# Mutating a minibinder against a radical SAM protein

The target was a radical SAM protein from Bacillota, possibly a single domain of it.

Target sequence: MEILSIGEIWYPVITLGYGKRLGIWFQGCQKNCLNCISPEFKVKQNGKLLHIEDLEKNIPQGCIIDGLTISGGEPFDQPQGLLKLVQWFENKYNDDILIFTGYTLEELHKKNSLIIEEVLNIISVLIDGEYIEDLNSGIGLRGSSNQNIYIWKNKDKYKDVEKCSRKVQCVFLKDRLWMIGIPPK

Starting binder: SLEIKYLYPGAKADADRPEVQRLAREVRRKMREKGSEVVVDVSDFSSSSSSSGESWEERTLKRTLKVLQ

Structure prediction before any mutation:
């Protein structure tokens, strides 16, 4: 039974992919970022330790879930948990799984991990590379021009991924104001 | 000060600016009255608009307040 270190779980996410999505932000990142502005996701020990069954408690009953968006710190720094998560979601709901990663696809392949390769074979969309604010184009799901978008499944659904409008969800919850979405230019 | 969480990897949020904090508190007040979520389109933000002295956080929150009114 795999245990995940998770920073946040959100439903519905409507601004990081298409439709009403389950959003999961992994806790922990091994990358060295001098100007990390989301340090709360950097330290793995600050996460909630969850089993897959615990994730379902964050989804209202009877809801249609159009996909899964995975982000946070770095999902590929918990590869065993990440694999269990994408397998669970695909089996229970659908294969519209989108991952944001700070690694490049080349870096992921160079890890020579069968677990990582299986994750890549399951998901529909990978958006790789670090977000760089000065390279933000202001449109589409590509946060900054250095990132690449790989669409392996659900290609018709994602045909406008480079040009779709950007929206931000603003939510007040648990004495915090939450902003969810790709930052505008 | 009101805590602002931004859920996007590597995004830079200037939440400590006094005007961002003022707008966030107003959004909090309105959301307690009207509802807890607003979605705003930010595709038309541009560098010429940001050169008017407003950060994208300020512009987003102002647009959110307009929806809440």
């Amino acid at each position: 039974m795999e245990i995940l270190s998770i920073g946040e779980i959100w439903y519905p996410v409507i601004t990081l992919g298409y439709g009403k999505r389950l959003g999961i932000w992994f806790q922990g990142c091994q990358k060295n970022c001098l100007n990390c502005i989301s340090p709360e996701f950097k330290v793995k020990q600050n996460g909630k330790l969850l089993h897959i069954e615990d994730l379902e408690k964050n989804i209202p009953q009877g809801c249609i879930i159009d996909g899964l968006t995975i982000s946070g710190g770095e999902p590929f720094d918990q590869p065993q948990g990440l694999l269990k998560l994408v397998q669970w979601f695909e089996n229970k709901y659908n294969d519209d799984i989108l991952i944001f990663t700070g690694y490049t696809l080349e870096e992921l392949h160079k890890k020579n991990s069968l677990i990582i390769e299986e994750v890549l074979n399951i998901i529909s969309v990978l958006i790789d590379g670090e977000y760089i604010e000065d390279l933000n184009s202001g449109i589409g799901l590509r946060g900054s021009s250095n990132q690449n978008i790989y669409i392996w499944k659900n290609k018709d659904k994602y045909k406008d991924v480079e040009k779709c409008s950007r929206k931000v969800q603003c939510v007040f919850l648990k004495d915090r104001l939450w902003m969810i979405g790709i930052p505008p230019k | 000060s009101l805590e602002i969480k931004y859920l996007y990897p590597g995004a830079k949020a200037d939440a400590d600016r006094p005007e961002v904090q003022r707008l966030a508190r107003e959004v909090r007040r309105k959301m307690r009255e009207k509802g807890s979520e607003v979605v705003v389109d930010v595709s038309d933000f541009s560098s010429s608009s940001s050169s008017s002295g407003e950060s994208w956080e300020e512009r987003t929150l102002k647009r959110t307040l307009k929806v809440l009114q």

All structures and binding effects described here were computed, and however plausible, they remain unmeasured predictions.

Step 1. M31I, in the binder's first helix, weakened predicted binding. Methionine had rested against target C170, V171 and F172, whereas isoleucine only grazed target C170, F172 and L177. Branching close to the backbone probably suited this nonpolar patch less well. The starting design remained the incumbent.

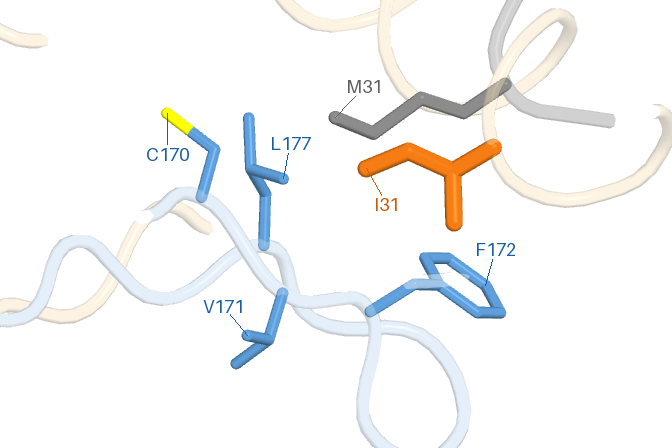
M31I beside target C170, V171, F172 and L177, with the old side chain gray, the new one orange and target residues blue. Throughout, dashed lines are the polar contacts of just the one model drawn; only those that persist from model to model count as bonds in the text.

Step 2. S36L, E37M and S43N together gave weaker predicted binding. Binder loop residue 36 lost its backbone hydrogen bond to target F172. In the binder's second strand, M37 touched target P12, Q169 and V171 but lacked glutamate's hydrogen bond to Q169. Binder N43 kept the loop's bond to target R166 and added contact with S165. The lost hydrogen bonds may have outweighed the new packing, but no mutation could be singled out.

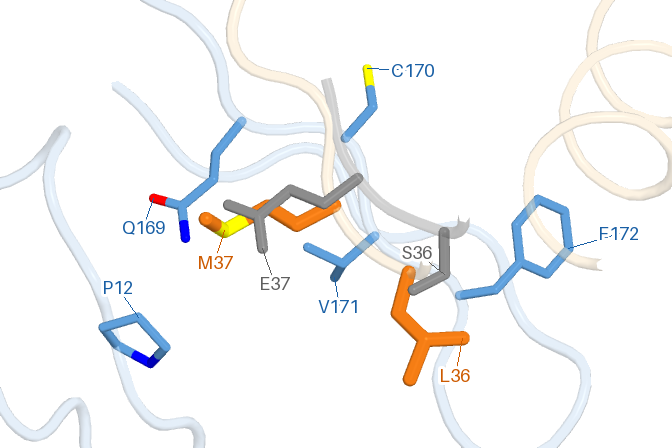
E37M and S36L with target P12, Q169, C170, V171 and F172.

Step 3. With L61K, in the second helix, predicted binding was far weaker. Leucine had lain against target M179, and a charged side chain would plausibly be a poor partner for that hydrophobic residue. The variant could not be placed reliably on the target, so its contacts were uncertain.

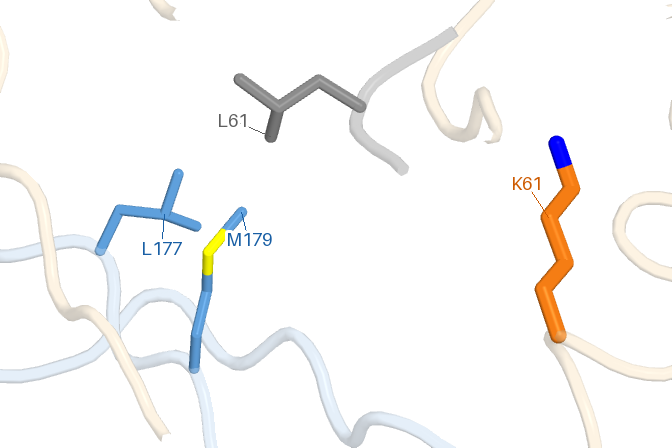
L61K near target L177 and M179, with the variant laid onto the earlier design's pose.

Step 4. Combining L7F, E37H and F45N greatly weakened predicted binding. In the binder's first strand, F7 retained leucine's contacts with target W25, F41, W178 and I180 and also reached E8. Binder H37 preserved the hydrogen bond to target Q169, while loop residue N45 lost the contact with target P184. Crowding in the aromatic pocket or the loss of nonpolar packing against proline could have been responsible.

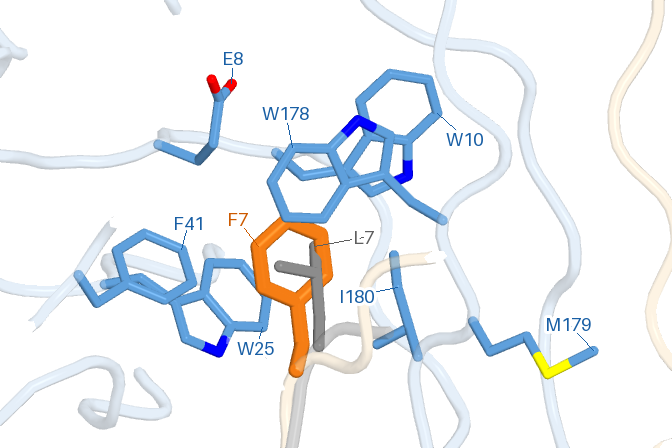
L7F among target E8, W10, W25, F41, W178 and I180.

Step 5. S36K strengthened predicted binding, and the variant became the incumbent. The loop serine's backbone bond to target F172 disappeared, and lysine found no lasting partner. Elsewhere, binder L2 gained packing against target F172 and binder E37 against target Q169, while binder R32 lost touch with target F172 and D175. These exchanges did not clearly explain the gain.

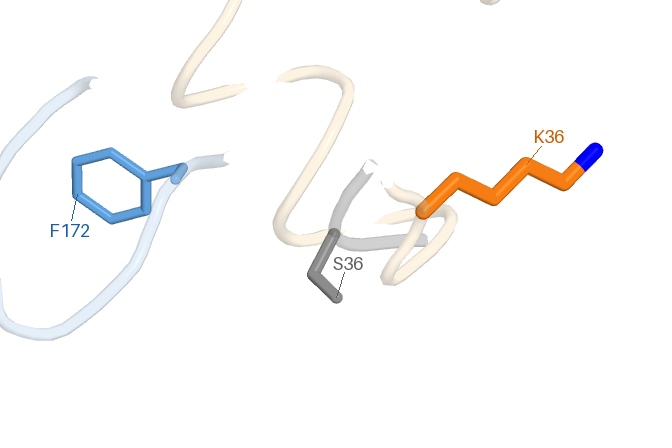
S36K beside target F172.

Step 6. Predicted binding became much weaker when L7F, V27Q and R28Y were added to the new incumbent. Binder F7 stayed in its pocket but lost leucine's contact with target W10. In the binder's first helix, Q27 pressed more closely on target L177, and Y28 met target F172 as arginine had. The recurrence of L7F suggested a pocket better shaped for leucine, although that mutation was never tested alone.

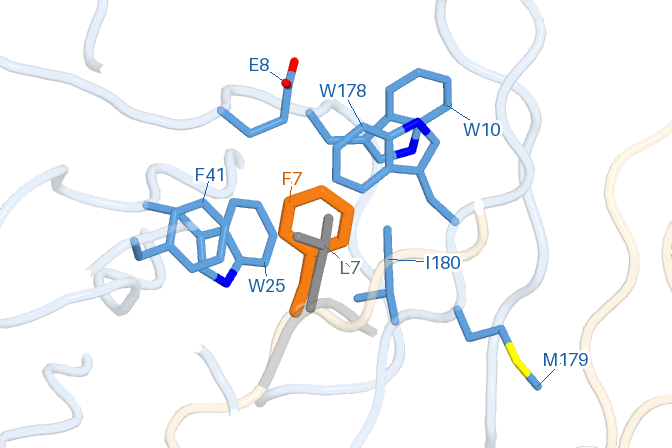
L7F surrounded by target W10, W25, F41, W178 and I180.

Step 7. E3P, just before the first strand, led to weaker predicted binding. Glutamate had formed a salt bridge with target R176 and a backbone hydrogen bond with L177. Proline held no stable contact, and neighboring binder I4 lost its packing against target L177. Lacking both a charge and a backbone NH, proline probably disrupted the start of the strand pairing.

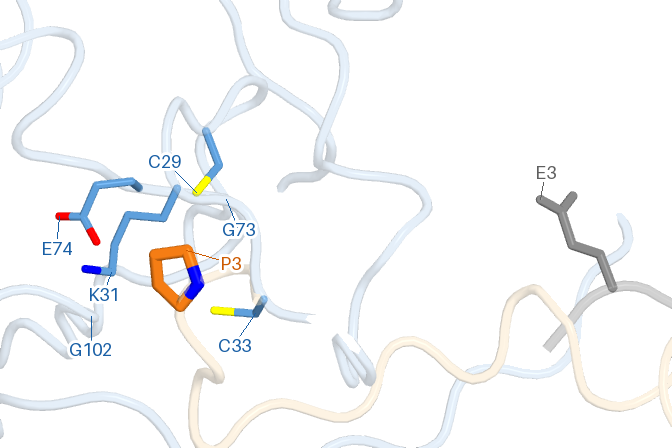
E3P with target C29, K31, C33, G73, E74 and G102, the old binder laid onto the new pose.

Step 8. F45L weakened predicted binding. Both side chains at this loop position touched target P184, though the smaller leucine may have covered it less fully. Contacts also changed farther away: binder V27 gained packing against target L177, and binder L2 left target F172. The cause was therefore not necessarily local.

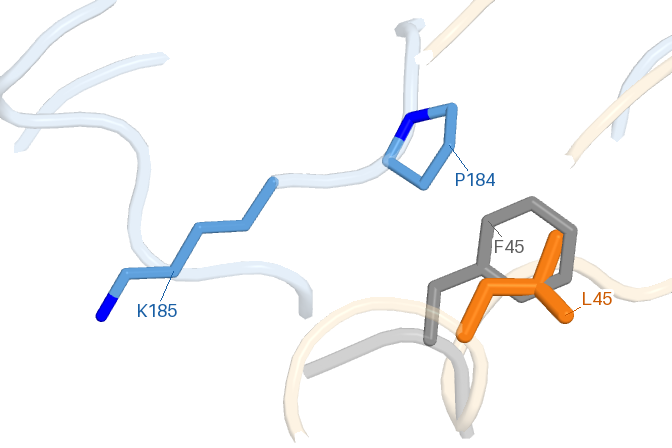
F45L beside target P184 and K185.

Step 9. S43Y made predicted binding far weaker. The loop serine had touched target S165 and hydrogen-bonded to the backbone of R166. Tyrosine instead made a backbone bond with target V168, and the binder shifted on the target. The bulky ring probably could not fit where serine had sat.

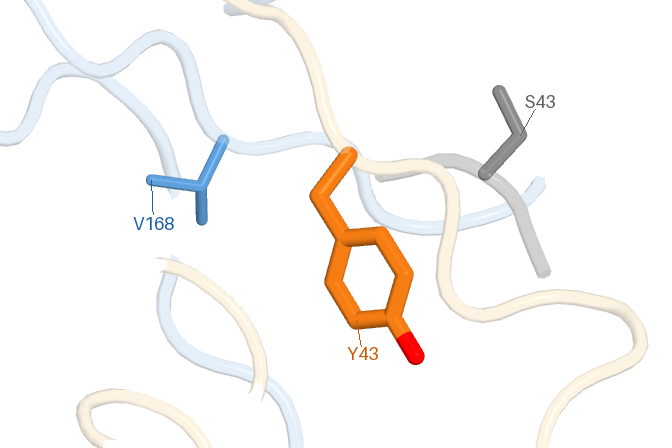
S43Y near target V168, with the old binder laid onto the new pose.

Step 10. Weaker predicted binding followed A11N, in the loop after the first strand. Alanine's methyl group had nestled against target P183, whereas asparagine made no consistent contact. A larger, polar side chain seemed ill suited to this close nonpolar approach.

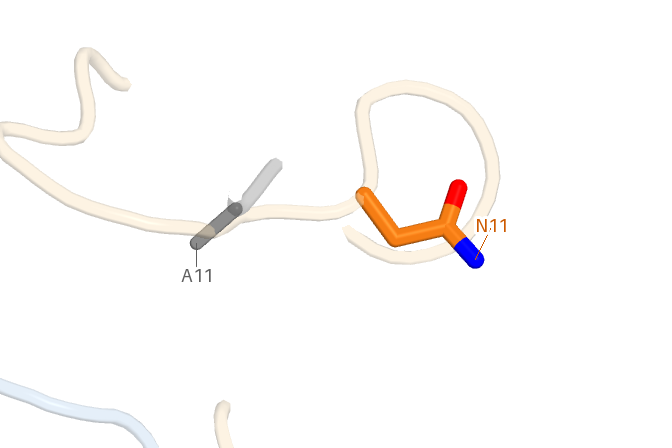
A11N, with the old binder laid onto the new pose and no target residue close enough to be drawn.

Step 11. Y6V, M31L and F45L together gave stronger predicted binding and joined S36K in the incumbent. In the first strand, binder Y6 had contacted target M179, G181 and P183 and hydrogen-bonded to G181, while valine only skimmed M179 and G181. Binder L31 kept the packing against target V171 and F172 that isoleucine had not maintained, and binder L45 stayed on target P184. Binder A11, V27 and R32 gained contacts with target Y131, L177 and F172, respectively. Since F45L alone had been unfavorable, the gain presumably depended on one or both of its companions, perhaps through a better overall fit.

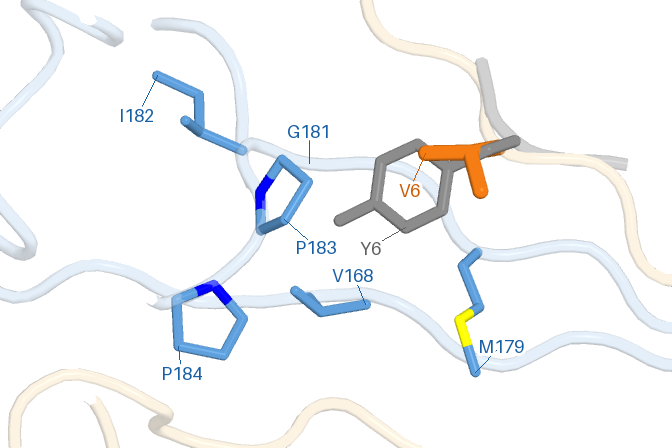
Y6V with target V168, M179, G181, I182, P183 and P184.

Step 12. Against this incumbent, V38A, L45R and L61K produced much weaker predicted binding. Binder A38 retained the second strand's backbone bond to target C170. Binder R45 left target P184 to touch I139 and hydrogen-bond with S165, while binder K61 lost target M179. The pose shifted, and binder Y8 lost target L16, F100 and Y131. Replacing hydrophobic contacts with charged groups was a likely cause, consistent with L61K alone in step 3.

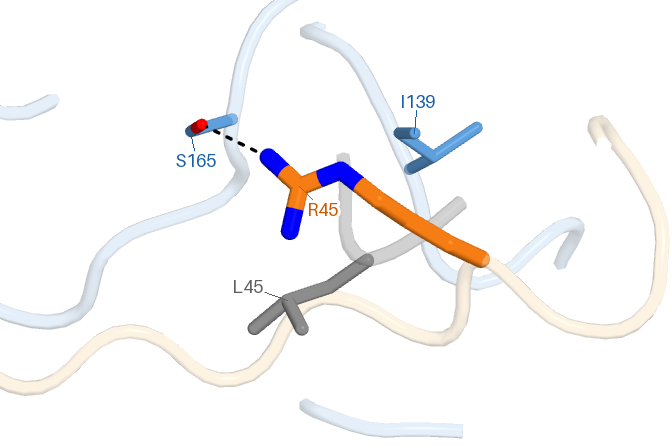
L45R near target I139 and S165, with the old binder laid onto the new pose.

Step 13. Y8V sharply weakened predicted binding. From the loop just beyond the first strand, tyrosine had spanned target L16, F100, Y131, G181, I182 and P183. Valine kept only the stretch from G181 to P183. It was apparently too short to replace a ring that reached across to the target's aromatic side chains.

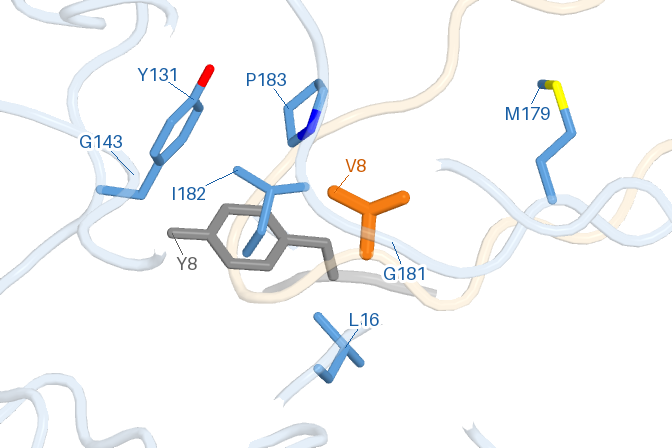
Y8V among target L16, Y131, G181, I182 and P183.

Step 14. With E3K, V42Q and S43Q, predicted binding was far weaker. Binder K3 kept the backbone bond to target L177 but lost the salt bridge, placing a positive charge near target R176. Binder Q42 retained valine's contacts and added target K167, yet brought a polar amide against nonpolar V168 and P184. Binder Q43 touched target S165 but lost the hydrogen bond to R166. Any of these changes could have contributed, and a new salt bridge from binder D41 to target K167 did not compensate.

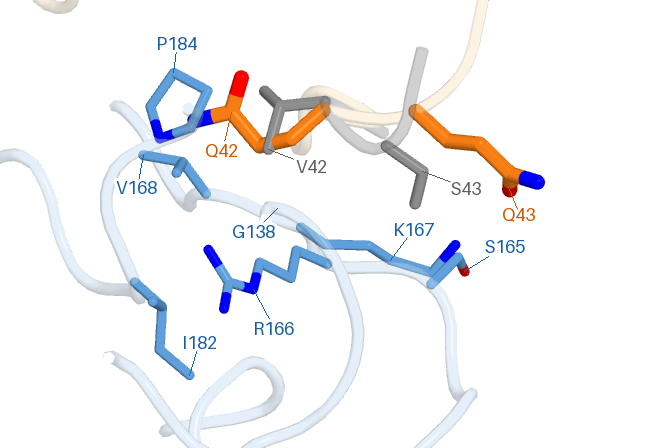
V42Q and S43Q with target S165, R166, K167, V168 and P184.

Step 15. L2A, Y8N and K36L left predicted binding much weaker. Binder N8 abandoned the tyrosine's site for target R176. Binder residue 2, formerly in glancing contact around target R176, now lay against target Y131 and P183, suggesting a rearranged N-terminal segment. Binder L36 restored the backbone bond to target F172, but binder E3 lost its salt bridge. Removal of the tyrosine was a plausible cause given step 13, though it was not isolated here.

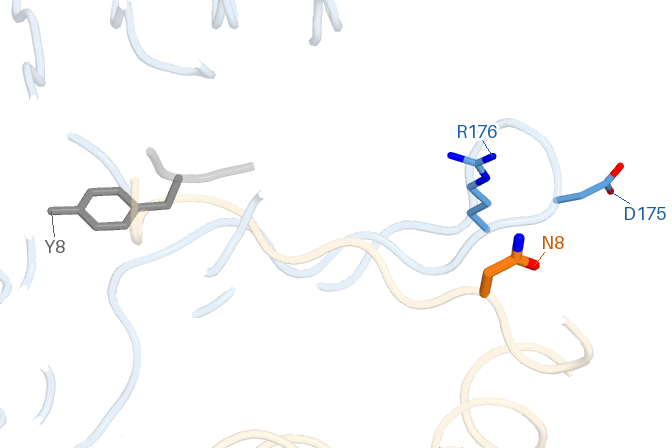
Y8N near target D175 and R176, with the old binder laid onto the new pose.

The best design was the incumbent from step 11, carrying Y6V, M31L, S36K and F45L. Its predicted binding was stronger than the starting binder's, and its interface was modelled with confidence.

Final binder: SLEIKVLYPGAKADADRPEVQRLAREVRRKLREKGKEVVVDVSDLSSSSSSSGESWEERTLKRTLKVLQ

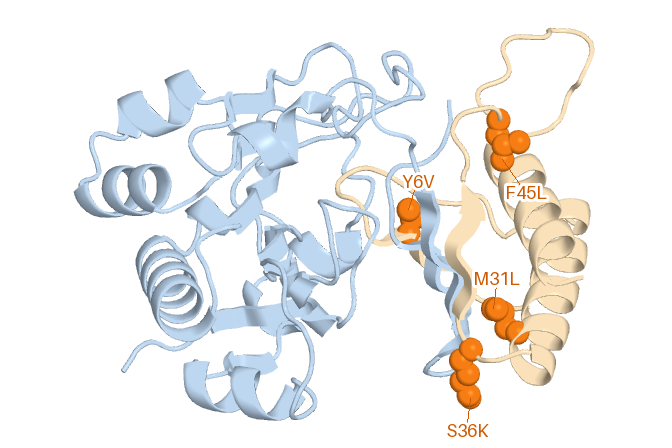
The final complex, with the target pale blue, the binder pale orange and side chains that differ from the start shown as orange spheres.

The predictions favored a binder that paired its backbone with two target strands, at L177 and M179 on one and V168 and C170 on the other. Around that framework, they favored binder glutamate at 3 for target R176, leucine at 7 for the tryptophan-rich pocket, and tyrosine at 8 to reach target L16, F100 and Y131. Small residues suited binder positions 11 and 43, and leucine at 61 suited target M179. The best design also kept nonpolar side chains at 42 and 45 against target P184. Binder K36 helped without a lasting contact, while V6, L31 and L45 were favored only as a set.

In the binder, the predictions argued against proline at 3, loss of the ring at 8, asparagine at 11, isoleucine at 31, a bulky residue at 43 and lysine at 61. Lysine at 3, phenylalanine at 7 and polar residues at 42 or 45 also appeared unfavorable, though that evidence came only from combined mutations.